# Reading a nanobody interface, mutation by mutation

The surface this nanobody covers is made of helices, neighbouring loops and an exposed strand edge, mixing hydrophobic side chains with charged ones. It belongs to a polymerase beta nucleotidyltransferase domain-containing protein from the PVC group of bacteria.

Target sequence: MKDIIEKIKTAICDLEKTNGNILVFALFLREGLFDKWDIIVAASWLDSKKMDDYKIISSEIQKVLNDSEFLQFSRIVILDQDDPVVSFLQNLKTIKNGSYQEFSGEVLSNQFGFTIKRAYLLRSQKIDKTSSN

Starting nanobody: EVQLVESGGGLVQAGGSLRLSCVASGIISDVYTMAWYRQPPGNERDWVATILLDVTKYADSVKGRFTVSRDNAKNTLYLQMNSLEPEDTATYYCWDGFYGIWGQGTLVTVSS

Modelled complex:
Amino acid sequence: MKDIIEKIKTAICDLEKTNGNILVFALFLREGLFDKWDIIVAASWLDSKKMDDYKIISSEIQKVLNDSEFLQFSRIVILDQDDPVVSFLQNLKTIKNGSYQEFSGEVLSNQFGFTIKRAYLLRSQKIDKTSSN
Amino acid sequence: EVQLVESGGGLVQAGGSLRLSCVASGIISDVYTMAWYRQPPGNERDWVATILLDVTKYADSVKGRFTVSRDNAKNTLYLQMNSLEPEDTATYYCWDGFYGIWGQGTLVTVSS
């Protein structure tokens, strides 16, 4: 998993260079998914109702992962920036650079309506309203 | 309760074609992964094809011969299998990434 995280950090950096800052980027391992990961992402330039925006995320992930690594992902979840989950993750830990934080599922499962076994938080930041470009 | 039901399996001669369907009783969407796996007789279940959004991936053994697609309006995942070989003989299973469930499978037999 650490090798995949380093590859996804590259995709995150490329997404930010092209599109603008990412507010949240996380990987969630849900109970009952047979070791498959959800991609959780929020940014001011993403809209959960626009299919083309999911394709932006998928395209960048595909560029950094091989086929066997790509198989480990079950879905892409775009959260709109006003979603309560976005502010919850932003307040849990700030992550702006090439670092990441692992969390146990217990910390996160109480906040969500499903059981999370493990999570990695790869980006988590608040953007000043005047600085989003 | 959500179920996945595969159909379209059967007996076909080598070089022939089949189209498998997987109908979901719940809503499916482009934003989560669906996949086809197969289990040859007496062997483990092997990955065949995956679709997420417009991205498709294939096992090397089927690349160029098989095509995965989905129709969200019909809640259906498809596998178009062309140029079938005896080595493609297996029970084919559909997998859904939103619900984390398998179908019961459809048998494909390719005769030489």

Nothing here is measured: the structures are models, and each effect on binding is a computed judgement of the modelled interface. Numbering is sequential along each chain, not by an antibody scheme. Mutations are always in the binder, and each candidate is compared with the parent sequence, the best design up to that point.

## T50G + L53V + K57R

What follows from these changes to the binder's CDR2 loop?

Prediction: A gain, making this the parent sequence. Gly50 gives up threonine's contact with target Leu71, while Val53 keeps target Tyr54 and Lys55 but trades Met51 for Ser58. Arg57 retains the salt bridge to target Asp67 and adds hydrogen bonds to Gln62 and the Leu65 backbone. Arginine's branched tip suits several acceptors, though no mutation can be credited separately.

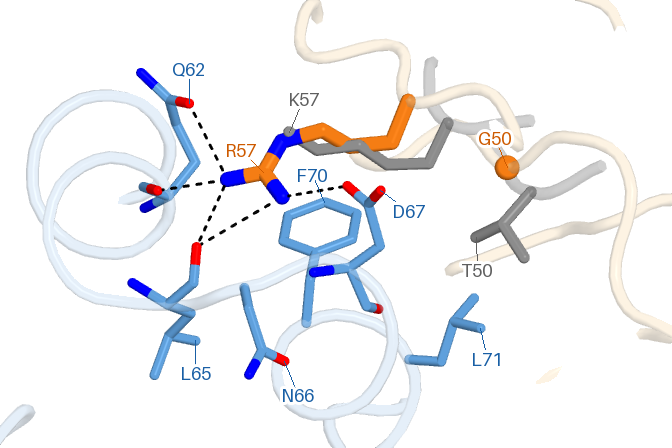
K57R and T50G near target Gln62, Leu65, Asp67 and Leu71, with old side chains gray, new ones orange and target residues blue. Throughout, dashed lines are the polar contacts of just the one model drawn; only those that persist from model to model count as bonds in the text.

## T33N

How does asparagine compare with threonine in CDR1?

Prediction: It brings a gain and is carried forward. Binder residue 33 already hydrogen-bonds to the backbone of target Phe73 and Ser74. Asparagine also bonds to the backbone of target Phe70 and rests against that residue, probably because its amide reaches farther than a hydroxyl.

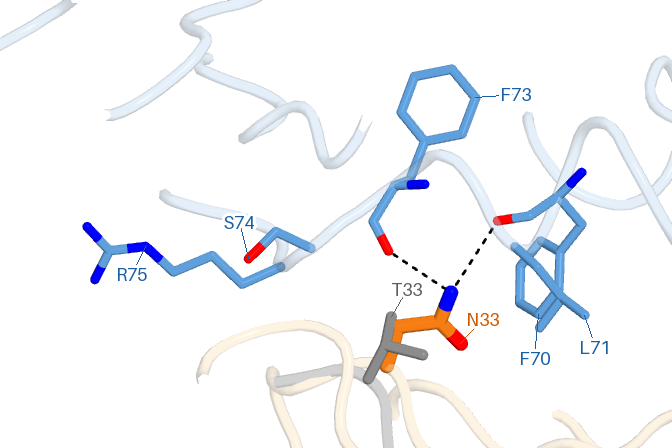
T33N beside target Phe70, Phe73 and Ser74.

## V31T

What does a hydroxyl in place of a methyl do at this CDR1 position?

Prediction: A loss, so the parent sequence stands. Like valine, Thr31 lies against target Met51 and Tyr54 and pairs backbones with Ile76. Binder Val55 loses target Ser58, but the contacts offer little explanation.

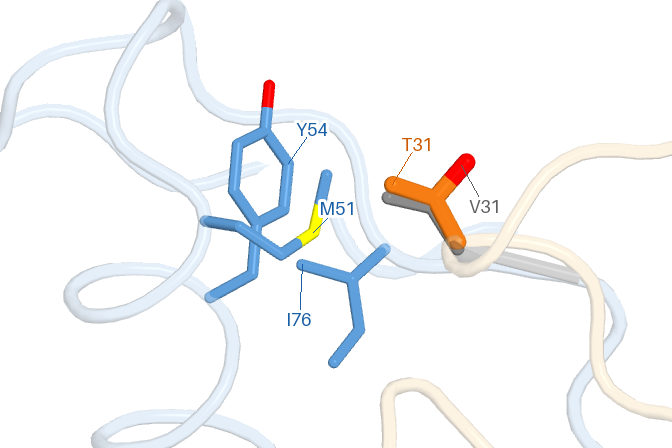
V31T with target Met51, Tyr54 and Ile76.

## F98Y

How does tyrosine fare here in CDR3?

Prediction: The loss is large, and Phe98 stays. Either ring sits against target Arg30 and Arg75, with the same backbone hydrogen bond to Arg30. Binder Val55 loses a backbone bond to target Gln62, but the size of the drop remains unexplained.

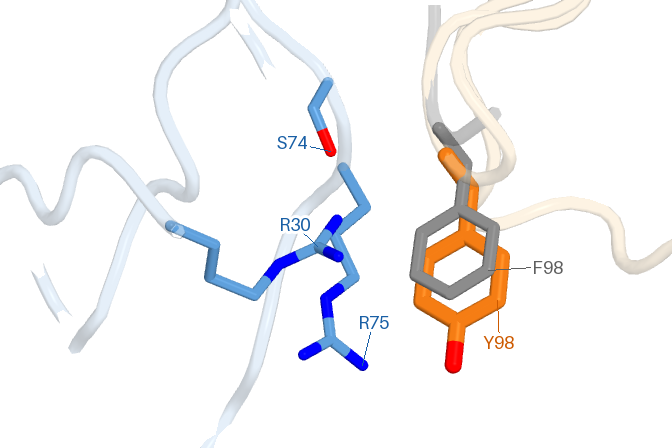
F98Y with target Arg30 and Arg75.

## Y32N + G97V

What happens when CDR1 and CDR3 change together?

Prediction: A large loss, with no reliable placement of the binder. In the parent sequence, which is kept, Tyr32 only grazes target Ser74 and Arg75, while the Gly97 backbone bonds to Ser74. Valine may not fit where glycine does, but either mutation could be responsible.

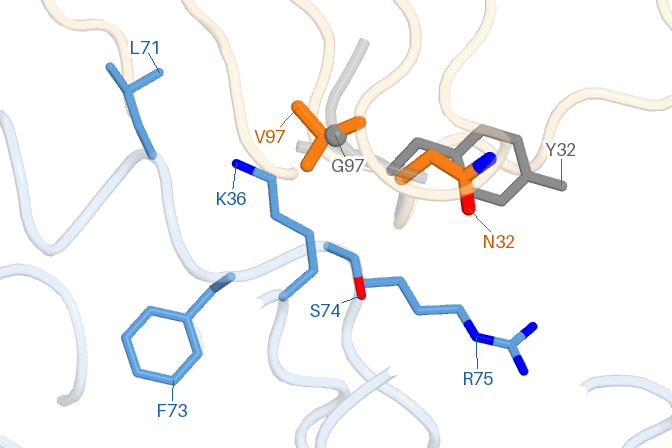
G97V and Y32N near target Ser74 and Arg75.

## V31T + N33Q + Y99R

Where does this combination in CDR1 and CDR3 leave the design?

Prediction: It yields a gain and becomes the parent sequence. Gln33 preserves the bonds to the backbone of target Phe70, Phe73 and Ser74. Thr31 drops target Met51, and Arg99 finds no lasting partner where tyrosine brushed target Leu33. Elsewhere, binder Asp54 regains a hydrogen bond to target Ser58, and Arg57 one to the Gln62 backbone. V31T alone was a predicted loss, so its companions or the changed context probably account for the gain.

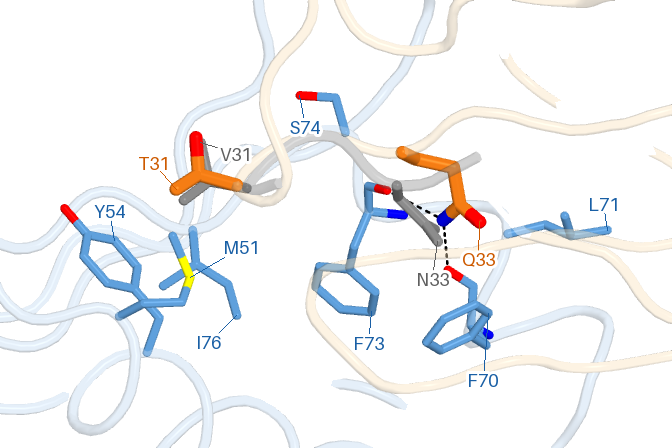
N33Q and V31T with target Tyr54, Phe70, Phe73, Ser74 and Ile76.

## D30G + V55M + Y58N

What comes of these mutations in CDR1 and CDR2?

Prediction: They give a loss and are set aside. Lacking a side chain, Gly30 hardly reaches target Met51, which aspartate lay against. Met55 keeps target Ser58 and Gln62 but swaps Phe70 for Ser59, while binder residue 58 stays marginal. Reduced contact with hydrophobic residues is a plausible cause.

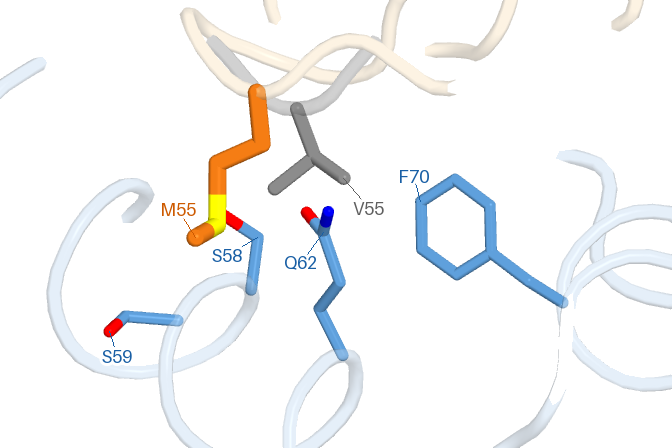
V55M among target Ser58, Ser59, Gln62 and Phe70.

## Q33R + V55F + W95Y

What is the effect of changing all three CDRs?

Prediction: A large loss leaves the parent sequence in place. Arg33 bonds to the backbone of target Leu71 instead of Phe70, and Phe55 loses target Ser58. Tyr95 gives up tryptophan's contact with target Lys36, whose long side chain suits a broad ring. The blame cannot be divided.

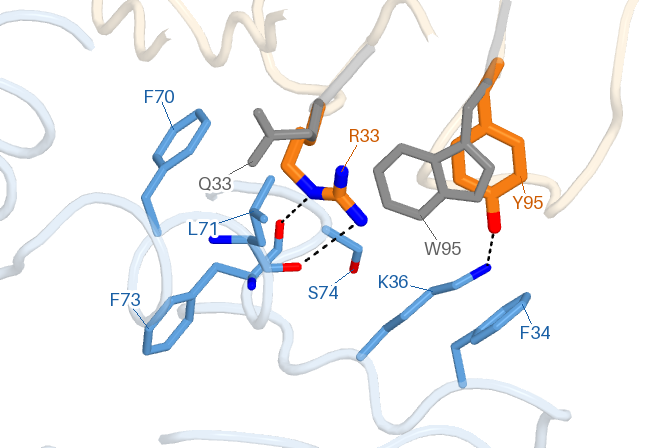
Q33R and W95Y near target Lys36, Phe70, Leu71 and Phe73.

## Q33M + L52Y + R57K

How does this set in CDR1 and CDR2 perform?

Prediction: The candidate suffers a large loss, has no dependable pose and is dropped. Methionine cannot replace Gln33's side-chain hydrogen bonds, and lysine has fewer donors than Arg57 for the target backbone at Gln62, Leu65 and Asn66. Tyrosine also adds bulk where Leu52 meets target Phe70. Any of these could contribute.

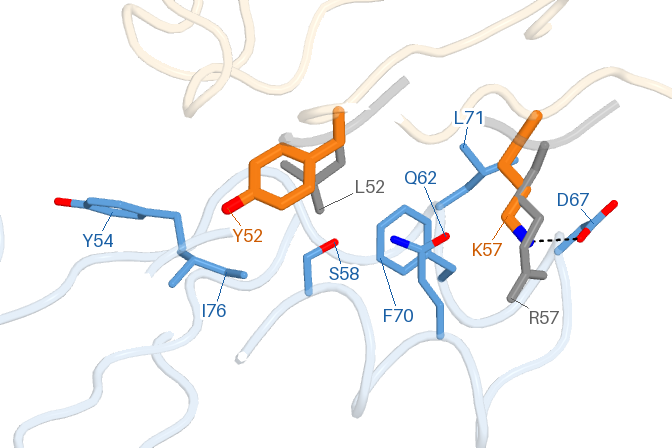
R57K and L52Y near target Gln62, Asp67 and Phe70.

## T31S

What does removing a methyl group in CDR1 do?

Prediction: It causes a large loss, so Thr31 remains. Serine keeps the contact with target Tyr54 and the backbone pairing with Ile76, so contacts do not explain the result. Valine and threonine both branch at the beta carbon, which may favor the extended backbone that pairing needs.

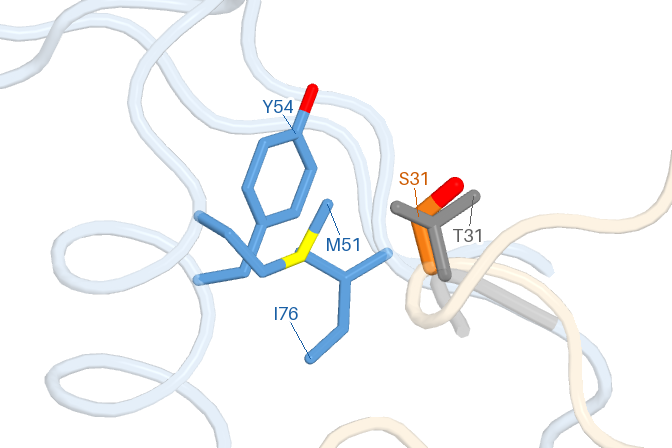
T31S with target Met51, Tyr54 and Ile76.

## R99V + G100Y

How do these neighbouring CDR3 mutations turn out?

Prediction: A large loss, without a trustworthy pose, and neither is kept. Binder Arg99 has no stable partner and Gly100 only skims target Leu33. With so little contact to lose, a change in loop shape is a possible cause.

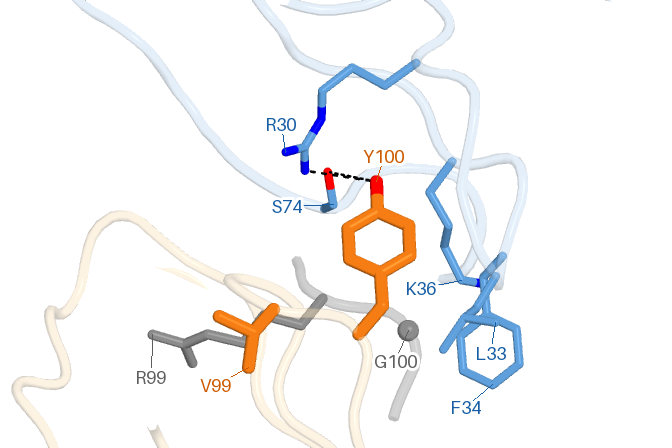
G100Y and R99V near target Arg30, Leu33 and Lys36.

## L52F

How does an aromatic ring compare with leucine in CDR2?

Prediction: The result is a loss, and Leu52 stays. Leucine rests on target Phe70, whereas phenylalanine also reaches Phe73, Arg75 and Ile76. However, binder Asp54 loses its bond to target Ser58, and Val55 loses target Ser58 and Phe70. The ring appears to gain contacts at its neighbours' expense.

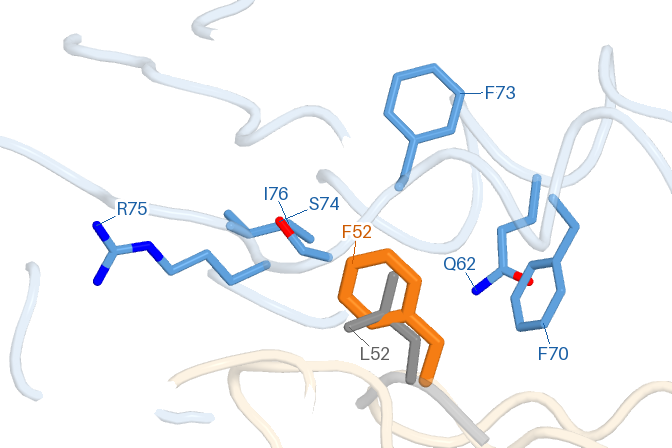
L52F among target Gln62, Phe70, Phe73, Arg75 and Ile76.

## D54T + F98W

What do these substitutions in CDR2 and CDR3 bring?

Prediction: A large loss with no credible pose, so the parent sequence holds. The mutations remove Asp54, which touches target Lys55 and bonds to Ser58, and enlarge the ring against target Arg30 and Arg75. Together with F98Y, this suggests little tolerance at binder position 98, though D54T may contribute.

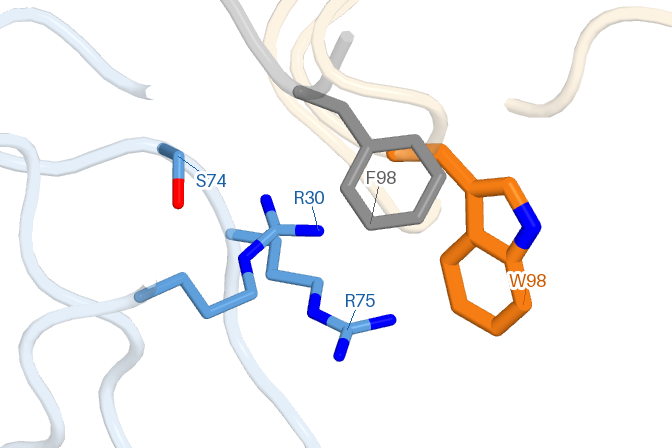
F98W with target Arg30, Ser74 and Arg75.

## Y32R + G50T

What follows from arginine in CDR1 and a return to threonine in CDR2?

Prediction: A gain, and both enter the parent sequence. Thr50 meets target Phe70 and Leu71, where glycine made no lasting contact. Arg32 lies against target Arg75, as tyrosine did, despite the like charges. The added hydrophobic packing is the easier explanation, but neither mutation is tested alone.

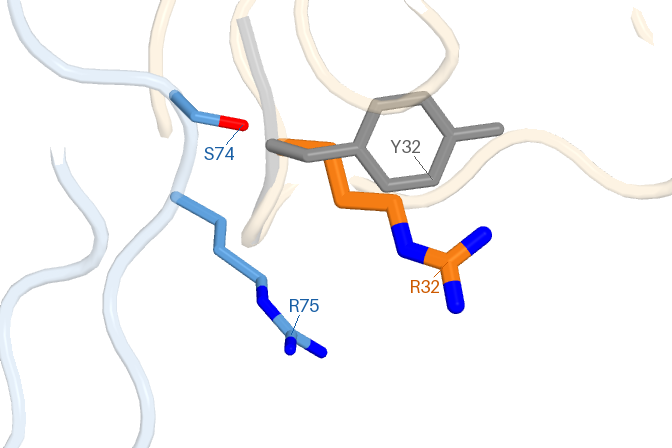
Y32R beside target Ser74 and Arg75.

## R32S + G100Y

How does this pairing of CDR1 and CDR3 mutations fare?

Prediction: It is set aside with a large loss. Ser32 removes the like-charge pairing but scarcely touches target Arg75. Tyr100 gains contacts with target Arg30, Glu31, Gly32 and Ser74, and bonds to the Lys36 backbone. Meanwhile, binder Gln33 loses its bond to target Phe70 and its packing against Phe70 and Leu71, which may outweigh those additions.

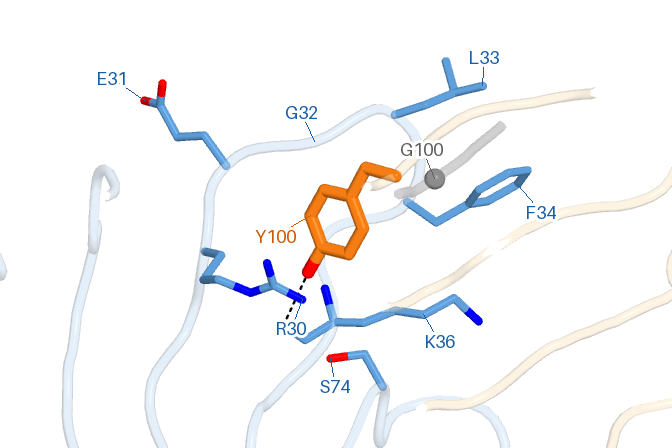
G100Y among target Arg30, Glu31, Gly32, Lys36 and Ser74.

## L52I

What does moving the side-chain branch do at this CDR2 position?

Prediction: Another large loss, so leucine is retained. Isoleucine keeps target Phe70 and Ile76 and adds Phe73, but binder Gln33 shifts its hydrogen bond from the backbone of target Phe70 to that of Leu71 and stops packing against both. As with L52F, a different shape seems to disturb nearby contacts.

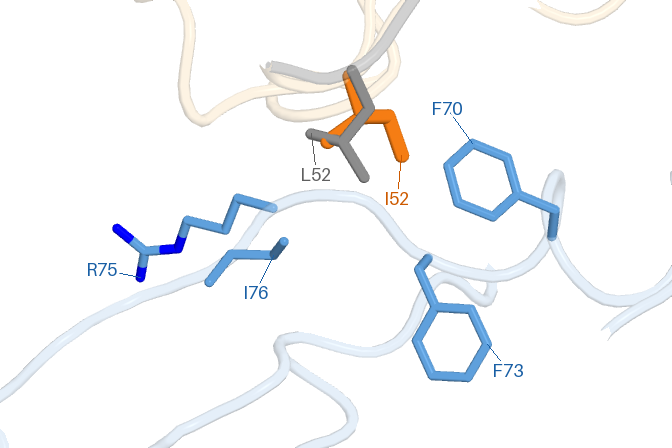
L52I with target Phe70, Phe73, Arg75 and Ile76.

## What this target wants from a binder

The best design is the Y32R + G50T candidate, with a confidently modelled interface and a large predicted gain over the start. Its net mutations are V31T + Y32R + T33Q + L53V + K57R + Y99R.

Final sequence: EVQLVESGGGLVQAGGSLRLSCVASGIISDTRQMAWYRQPPGNERDWVATILVDVTRYADSVKGRFTVSRDNAKNTLYLQMNSLEPEDTATYYCWDGFRGIWGQGTLVTVSS

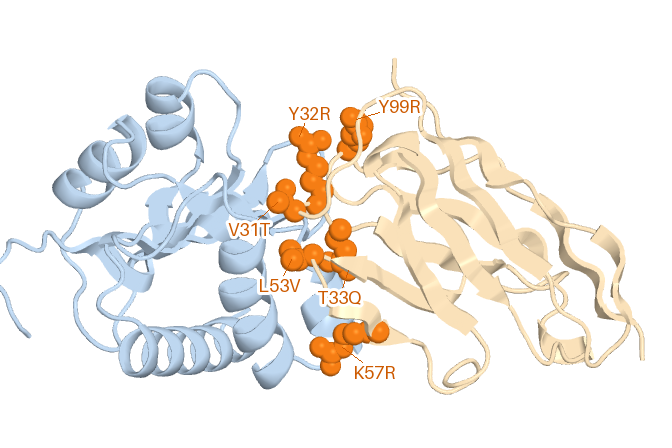
The whole final complex, with the target pale blue, the binder pale orange and side chains that differ from the start as orange spheres.

Along the target's loop and strand edge from Phe73 to Ile76, the predictions favor backbone pairing, with a beta-branched residue at binder position 31 and an amide side chain at 33. Around target Phe70 and Leu71, they favor packing by binder Trp47, Thr50, Leu52 and Val55, with the firmest evidence for leucine at 52.

On the target's helices, the favored design places Val53 and Asp54 by Lys55 and Ser58, and Arg57 where it can reach both Asp67 and exposed backbone. In CDR3, it keeps Phe98 against target Arg30 and Arg75, Trp95 against target Lys36, and glycine at binder positions 97 and 100, though only Phe98 is tested alone.

The predictions argue against serine at binder position 31, phenylalanine or isoleucine at 52 and larger rings at 98. They also warn against adding contacts that displace Gln33 or CDR2, since candidates that touch more of the target can still be predicted losses.